Q: The target is the bleomycin resistance protein from Actinomycetes.

Target sequence: MISHPDPKTMASRLRTGLAAQGTAIGHSQALEFVAAQLGYRDWNTCAAAADSASPTTIPILRTFPGEEAERFYVEYLGFAVDWEHRFADGMPLYRQVSRGRCVLHLSEHHGDATPGAAVRIEVADVAALQHELGASAVYPLRPGIDRQAWGDDLVLPDPFGNRLIFHSPRVG

Starting minibinder: SKRYRISVQLDEPLTLEETVAAIRAKADEVLADASPAAHARFEEFLRYYELWMEAKGLKEAKGVPDLRFRVN

Here is the predicted structure of the unmutated complex.
Amino acid sequence: MISHPDPKTMASRLRTGLAAQGTAIGHSQALEFVAAQLGYRDWNTCAAAADSASPTTIPILRTFPGEEAERFYVEYLGFAVDWEHRFADGMPLYRQVSRGRCVLHLSEHHGDATPGAAVRIEVADVAALQHELGASAVYPLRPGIDRQAWGDDLVLPDPFGNRLIFHSPRVG
Amino acid sequence: SKRYRISVQLDEPLTLEETVAAIRAKADEVLADASPAAHARFEEFLRYYELWMEAKGLKEAKGVPDLRFRVN
Repeated sequence: MISHPDPKTMASRLRTGLAAQGTAIGHSQALEFVAAQLGYRDWNTCAAAADSASPTTIPILRTFPGEEAERFYVEYLGFAVDWEHRFADGMPLYRQVSRGRCVLHLSEHHGDATPGAAVRIEVADVAALQHELGASAVYPLRPGIDRQAWGDDLVLPDPFGNRLIFHSPRVG
Repeated sequence: SKRYRISVQLDEPLTLEETVAAIRAKADEVLADASPAAHARFEEFLRYYELWMEAKGLKEAKGVPDLRFRVN
């Protein structure tokens, strides 16, 4: 289900609509108009954003100040920090982190999330993840894999009381 | 990877619209020679920033808004 037309479809419809009223515009020109309407500086920026399309659901996890969030999510789990923001100096930090298709928000703001949240994250192969984590210099731990009829889970508690449950569905 | 910082000093409280304009003006300067991917990351943040302010009931900003991000 599409919640709105993609930008290329919007540009095509713009050209068709203008042509029906006697005004011709170029394909590239239509793309730039659409990009501007969507709030981007130009089409290349709009297209780059579409190619790295954000997921439709982003969990928000409660974190606290210090080094532990970066150590666990970035250094240990290999997430990239896409961006981080404070509203002003001394205010709580809010971050977007991602790895592959998984995108999380990490918030120090009271009220954004309660510690103790659980997030299930589908991955192709939790055994491969387990191997990667076991080779990590950040933590000497090797988390176990819980095998179930419907798939395999690798459960990691973060430093803040949240749980990340990596799940690989059973094939067949 | 390339790192970017967009930080804006706000001496007086600004409305959300004024704050976004100030952040965008600084972004135009900081990202002038940056890749389309860097611009896309900024635009992604800006979309969330406006929704974020609205969801929190924050109608104005003061201080030094500070955005940092990385692009490979």

A: All structures and binding outcomes here are computational predictions, and none comes from an assay.

Q: What do the binder mutations W52R and R68K do?

A: They are predicted to improve binding. In the binder's second helix, W52 lies against the target's W83, H85, F87 and Y94. Arginine keeps the Y94 contact and hydrogen-bonds to H85, so this aromatic patch may suit a long side chain with a polar tip. On the second strand, K68 only grazes the target's E84, losing the backbone hydrogen bond R68 makes. This design becomes the baseline.

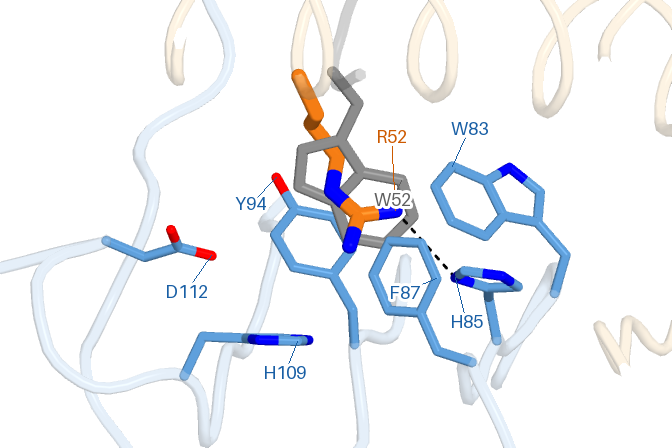
W52R near the target's H85, F87 and Y94, with the old side chain gray, the new one orange and target residues blue. Here and below, any dashes link polar atoms that lie close in one sampled model; only those that persist from model to model count as bonds in the text.

Q: What happens with F45M, V64K and L67M?

A: The modelled interaction gets stronger, and the binder shifts. M45 keeps phenylalanine's contact with the target's W83 but leaves H85, which M67 now meets more fully than leucine does. In the loop, V64 only brushes the target's F87, whereas K64 forms backbone hydrogen bonds with its D89. The binder's R52 also gains a salt bridge to the target's D112, and Y49 a hydrogen bond to the F87 backbone. The credit can't be divided, and all three mutations join the baseline.

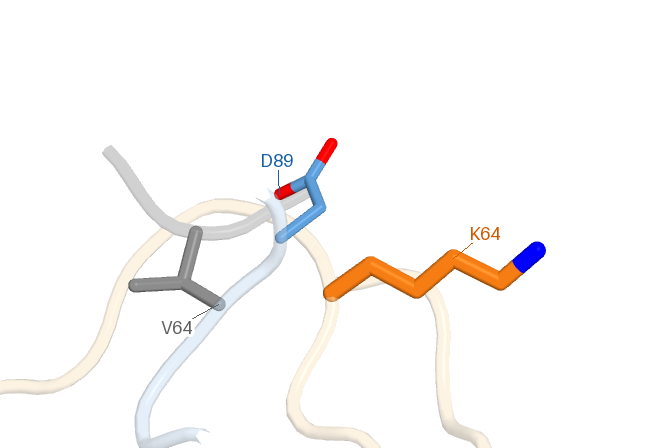
V64K beside the target's D89, with the old binder laid onto the new pose.

Q: And Y49A with M67L?

A: The pair is predicted to be deleterious. Alanine still touches the target's H85, but loses tyrosine's contact and hydrogen bond with F87. L67 meets H85 as methionine does, so the missing tyrosine is the likelier cause. The baseline stays.

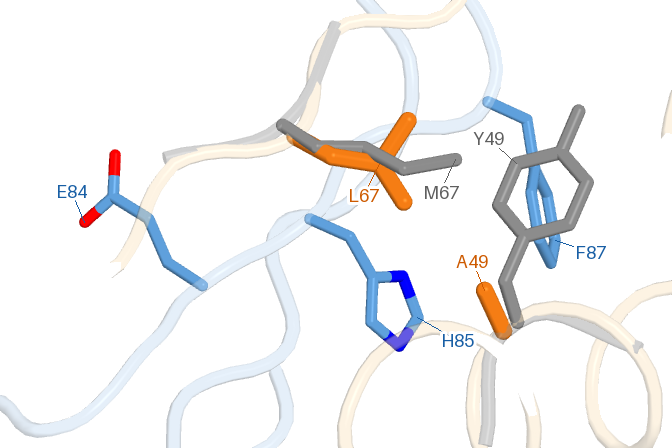
Y49A and M67L near the target's E84, H85 and F87, with the old binder laid onto the new pose.

Q: How do R41K, K56R and D66R fare?

A: They are predicted to destabilize the complex. At helix position 41, lysine loses arginine's salt bridge to the target's D82. R56 keeps the D112 salt bridge but trades the target's F87 and H109 for G111. R66 gains a salt bridge to the target's D89, which apparently doesn't make up for the losses. None is kept.

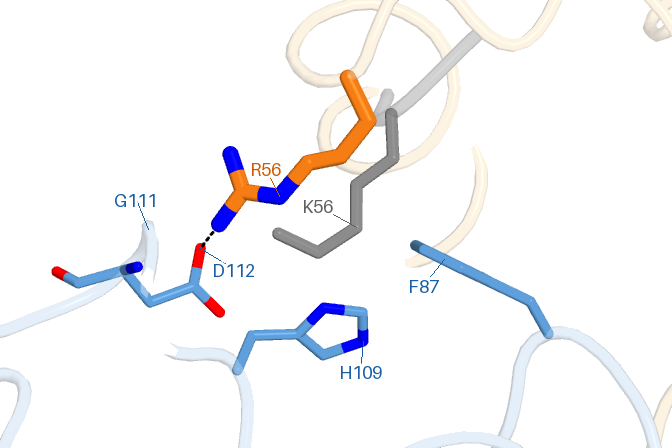
K56R with the target's F87, H109, G111 and D112.

Q: What about T19I, K56Y and A61L?

A: This design is predicted to be beneficial. Y56 gives up lysine's salt bridge, but lies along the target's F87, H109, G111 and D112, hydrogen-bonding to the last two. In the binder's loop, A61 has no lasting contact, while the larger leucine reaches the target's F87, A88 and M91, plausibly burying hydrophobic surface. Position 19, in the first helix, stays off the interface. All three are carried into the baseline.

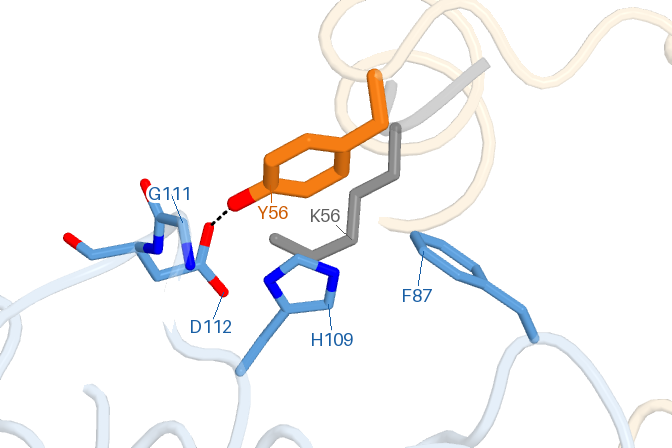
K56Y among the target's F87, H109, G111 and D112.

Q: What comes of M45A and R52W?

A: The modelled interaction gets much weaker, so both are dropped. Alanine replaces methionine's side-chain contact with the target's W83 with a backbone hydrogen bond. W52 touches more of the target's rings, but loses arginine's bonds to H85 and D112. The binder shifts, and its R41 lets go of the target's D82. Extra aromatic contact seems a poor exchange for those polar links.

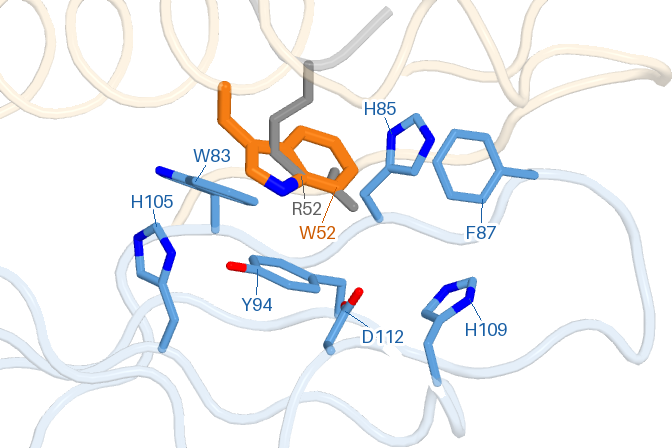
R52W with the target's W83, H85, F87, Y94 and D112.

Q: How about L58F, K62I and D66N?

A: They are predicted to be neutral. F58 rests against the target's F87 as leucine does, and I62 loses only lysine's faint touch on A88. N66 keeps the backbone pairing with the target's R86 and adds a hydrogen bond to D89, while the binder's K64 loses one there. The baseline is unchanged.

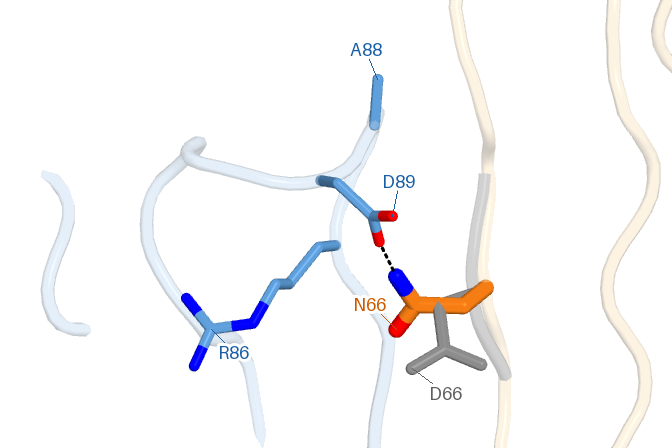
D66N near the target's R86, A88 and D89.

Q: What is the effect of E50Q, Y56K and D66S?

A: Predicted binding is about the same, and the baseline stands. K56 trades tyrosine's hydrogen bonds for a salt bridge to the target's D112, still touching F87 and H109. S66 preserves the backbone bond to R86, and position 50 makes no lasting contact either way. Since lysine serves about as well as tyrosine here, the earlier gain may owe more to L61.

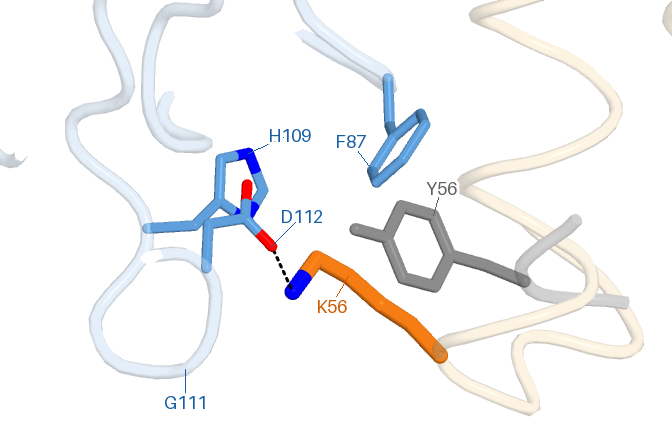
Y56K beside the target's F87, H109, G111 and D112.

Q: And D28T with E43I?

A: These are predicted to impair binding and are left out. Neither original residue holds on to the target, nor does T28. I43 finds the target's G39 and Y40, but the binder moves, loosening its Y56 from D112 and its R41 from W83. The new hydrophobic contact may draw it out of a better position.

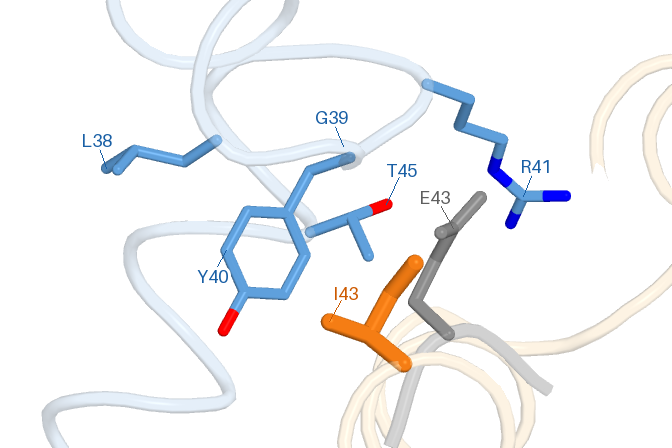
E43I near the target's G39 and Y40.

Q: What do L58A, L61Y and K68R give?

A: They are predicted to be strongly deleterious. A58 loses leucine's contact with the target's F87, and Y61 loses F87, A88 and M91. Alanine is probably too short, and tyrosine may not fit. R68 meets the target's E84 just as the baseline's lysine does, which points to the two loop mutations. The design is set aside.

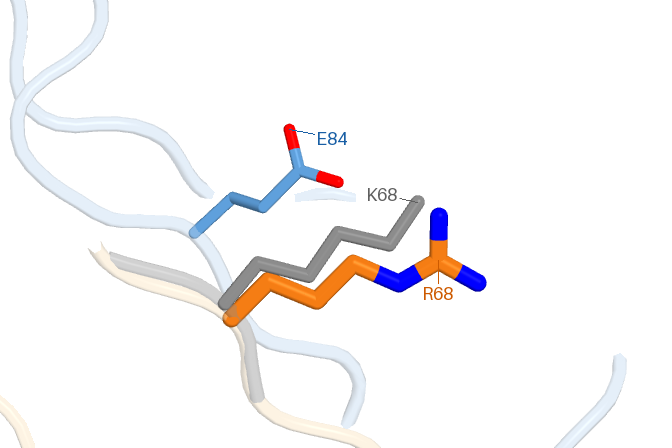
K68R beside the target's E84.

Q: How does the binder respond to A40S, R52L and R70Y?

A: The complex is predicted to be greatly destabilized, and the baseline holds. L52 keeps only the target's Y94, losing F87 and the polar bonds to H85 and D112. Y70 reproduces arginine's contacts with V81 and D82, and position 40 stays clear of the target. The likeliest cause is that leucine lacks the reach and charge of R52.

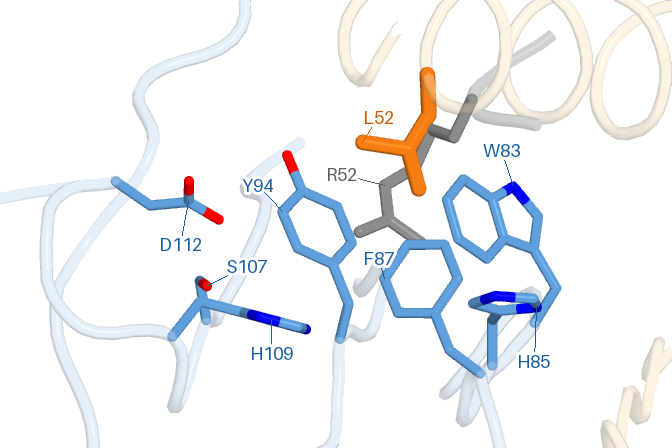
R52L with the target's H85, F87, Y94 and D112.

Q: What about Y49F and L61I?

A: The modelled interaction weakens sharply. F49 still lies against the target's H85 and F87, but without a hydroxyl it loses the hydrogen bond to the F87 backbone. I61, which branches closer to the main chain than leucine, keeps F87 but misses A88 and M91. Either conservative change could be responsible, and neither is adopted.

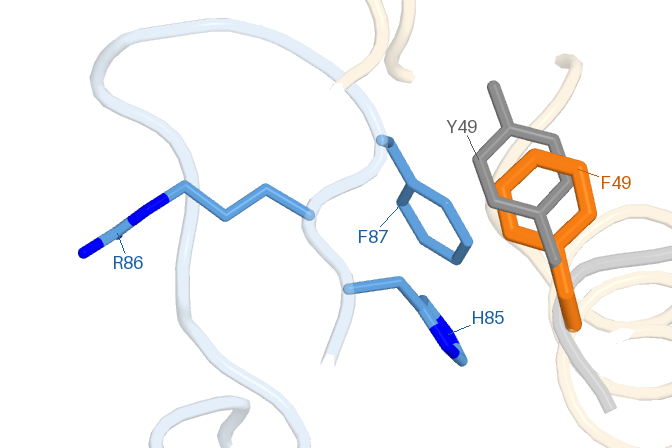
Y49F near the target's H85, R86 and F87.

Q: And Y48V together with D66T?

A: The predicted effect is neutral, leaving the baseline as it is. Valine keeps tyrosine's contact with the target's W83 and exchanges H105 for H85 and Y94, so a ring seems optional at this helix position. T66 retains the bond to the target's R86, as expected of an interaction between backbones.

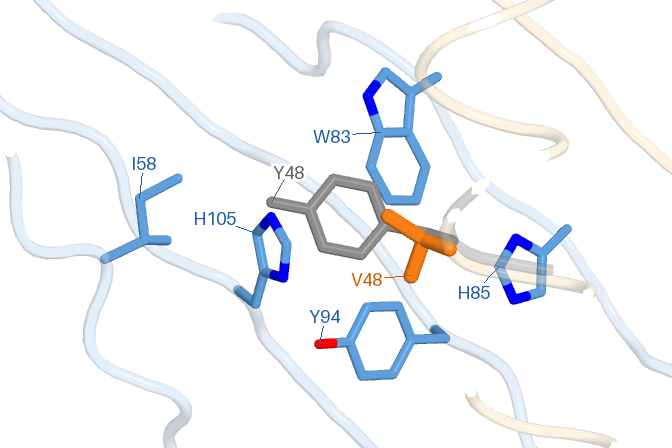
Y48V among the target's W83, H85, Y94 and H105.

Q: What follows from R41K, Y49W and Y56L?

A: They are predicted to impair binding severely and are discarded. K41 keeps the salt bridge to the target's D82 this time, but loses its backbone and W83. W49 touches H85 and F87 without tyrosine's hydrogen bond. L56 retains only F87, having no polar group to offer D112. Each mutation removes a hydrogen bond, and the costs may add up.

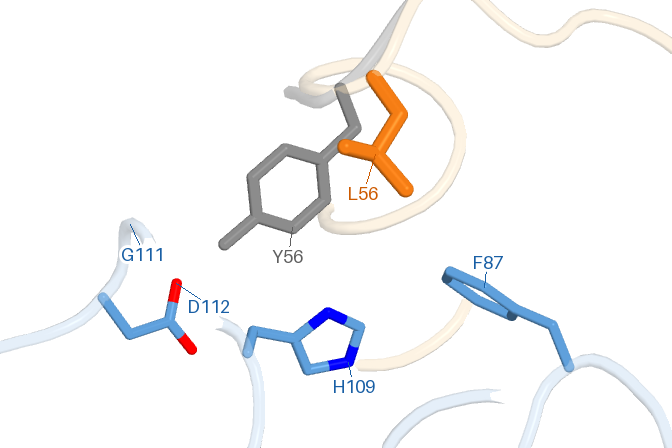
Y56L with the target's F87, H109, G111 and D112.

Q: How do E44Q and R52Q turn out?

A: The modelled interaction gets weaker, and the pose shifts. E44 hydrogen-bonds to the target's Q96, whereas Q44 turns to S54. Q52 bonds to the target's Y94 but loses H85, F87 and the D112 salt bridge, suggesting that polarity alone can't replace arginine's length and charge. The baseline remains.

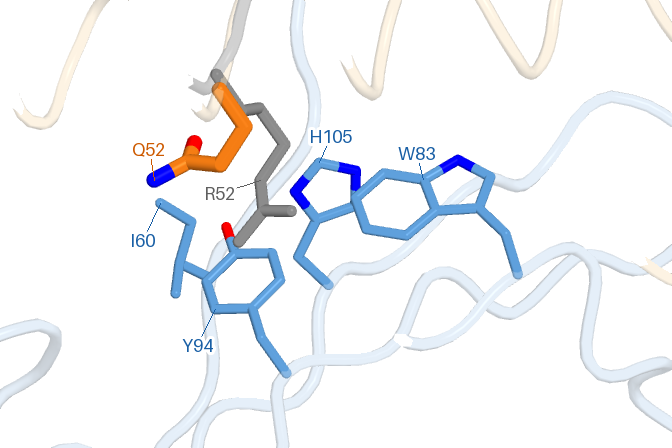
R52Q near the target's W83, Y94 and H105, with the old binder laid onto the new pose.

Q: What happens with R52W, Y56R and K64V?

A: This combination is predicted to be deleterious and isn't retained. W52 contacts the target's I60, F87 and Y94, but again lacks the bonds to H85 and D112. R56 supplies its own salt bridge to D112 while losing tyrosine's hold on G111. V64 keeps all of lysine's contacts with D89, so the cost probably lies at 52 or 56.

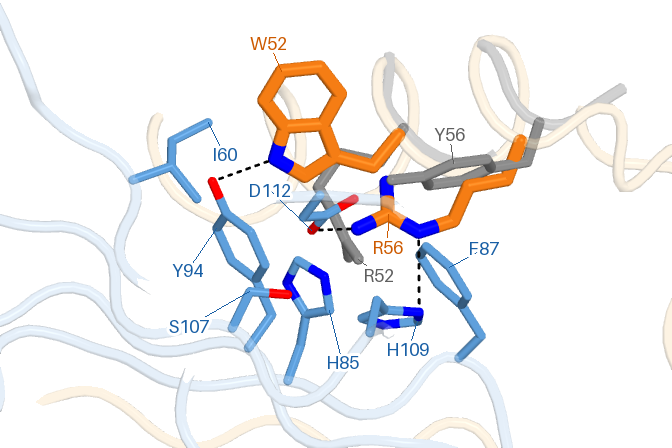
Y56R and R52W with the target's I60, H85, F87, Y94, H109 and D112.

Q: And E43L, R52Y and Y56G?

A: They are predicted to destabilize the complex greatly, and the baseline is kept. No reliable pose emerges, so new contacts can't be described. E43 has no lasting contact to lose, but R52 and Y56 both bond to the target's D112. Replacing both may undo that anchor, and glycine may also weaken the helix.

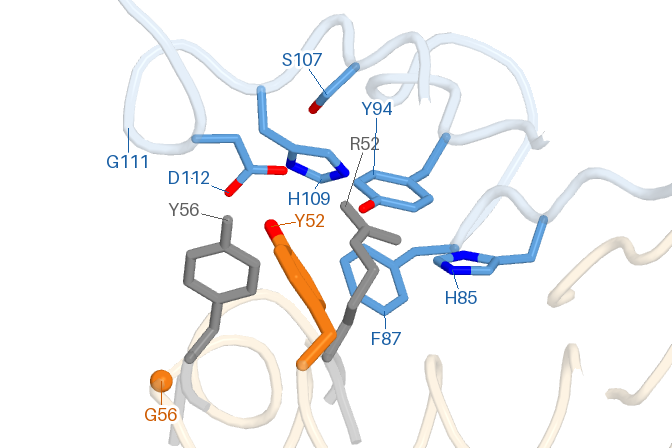
R52Y and Y56G with the target's H85, F87, Y94, H109, G111 and D112.

Q: Which design is best overall?

A: It is the baseline carrying T19I, F45M, W52R, K56Y, A61L, V64K, L67M and R68K. It is predicted to bind far better than the starting design, with a confidently modelled interface.

Final sequence: SKRYRISVQLDEPLTLEEIVAAIRAKADEVLADASPAAHARFEEMLRYYELRMEAYGLKELKGKPDMKFRVN

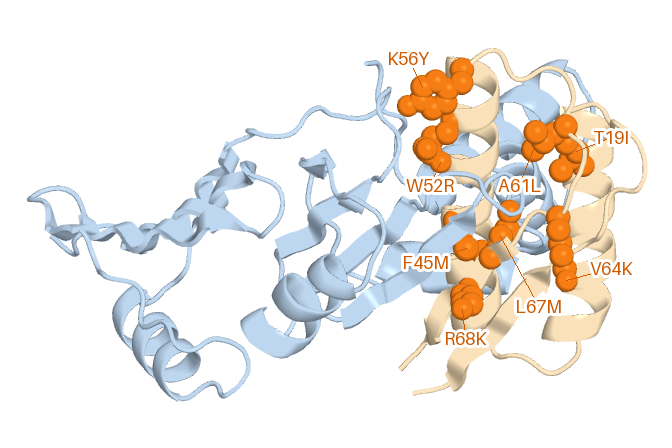
The whole final complex, with the target pale blue, the binder pale orange and side chains that differ from the start as orange spheres.

Q: What does this target want from a binder?

A: The predictions favor a strand paired along the target's exposed strand, a helix over its aromatic patch and a hydrophobic loop around F87. Binder positions 64, 66, 68 and 70 make backbone bonds to the target's D89, R86, E84 and D82, and 66 accepts several small polar side chains.

On the helix, they favor arginine at 52 to link the target's H85 and D112, tyrosine at 49 for the F87 backbone, and tyrosine or lysine at 56 to engage D112. R41 holds the target's D82 and E44 its Q96, while M45 and tyrosine or valine at 48 cover W83. The loop does best with leucine at 61 and leucine or phenylalanine at 58.

Because the mutations come in groups, individual roles are inferences. Even so, the predictions argue against replacing R52, removing the hydroxyl at 49, putting leucine or glycine at 56, shrinking 58, or exchanging L61 for isoleucine or tyrosine.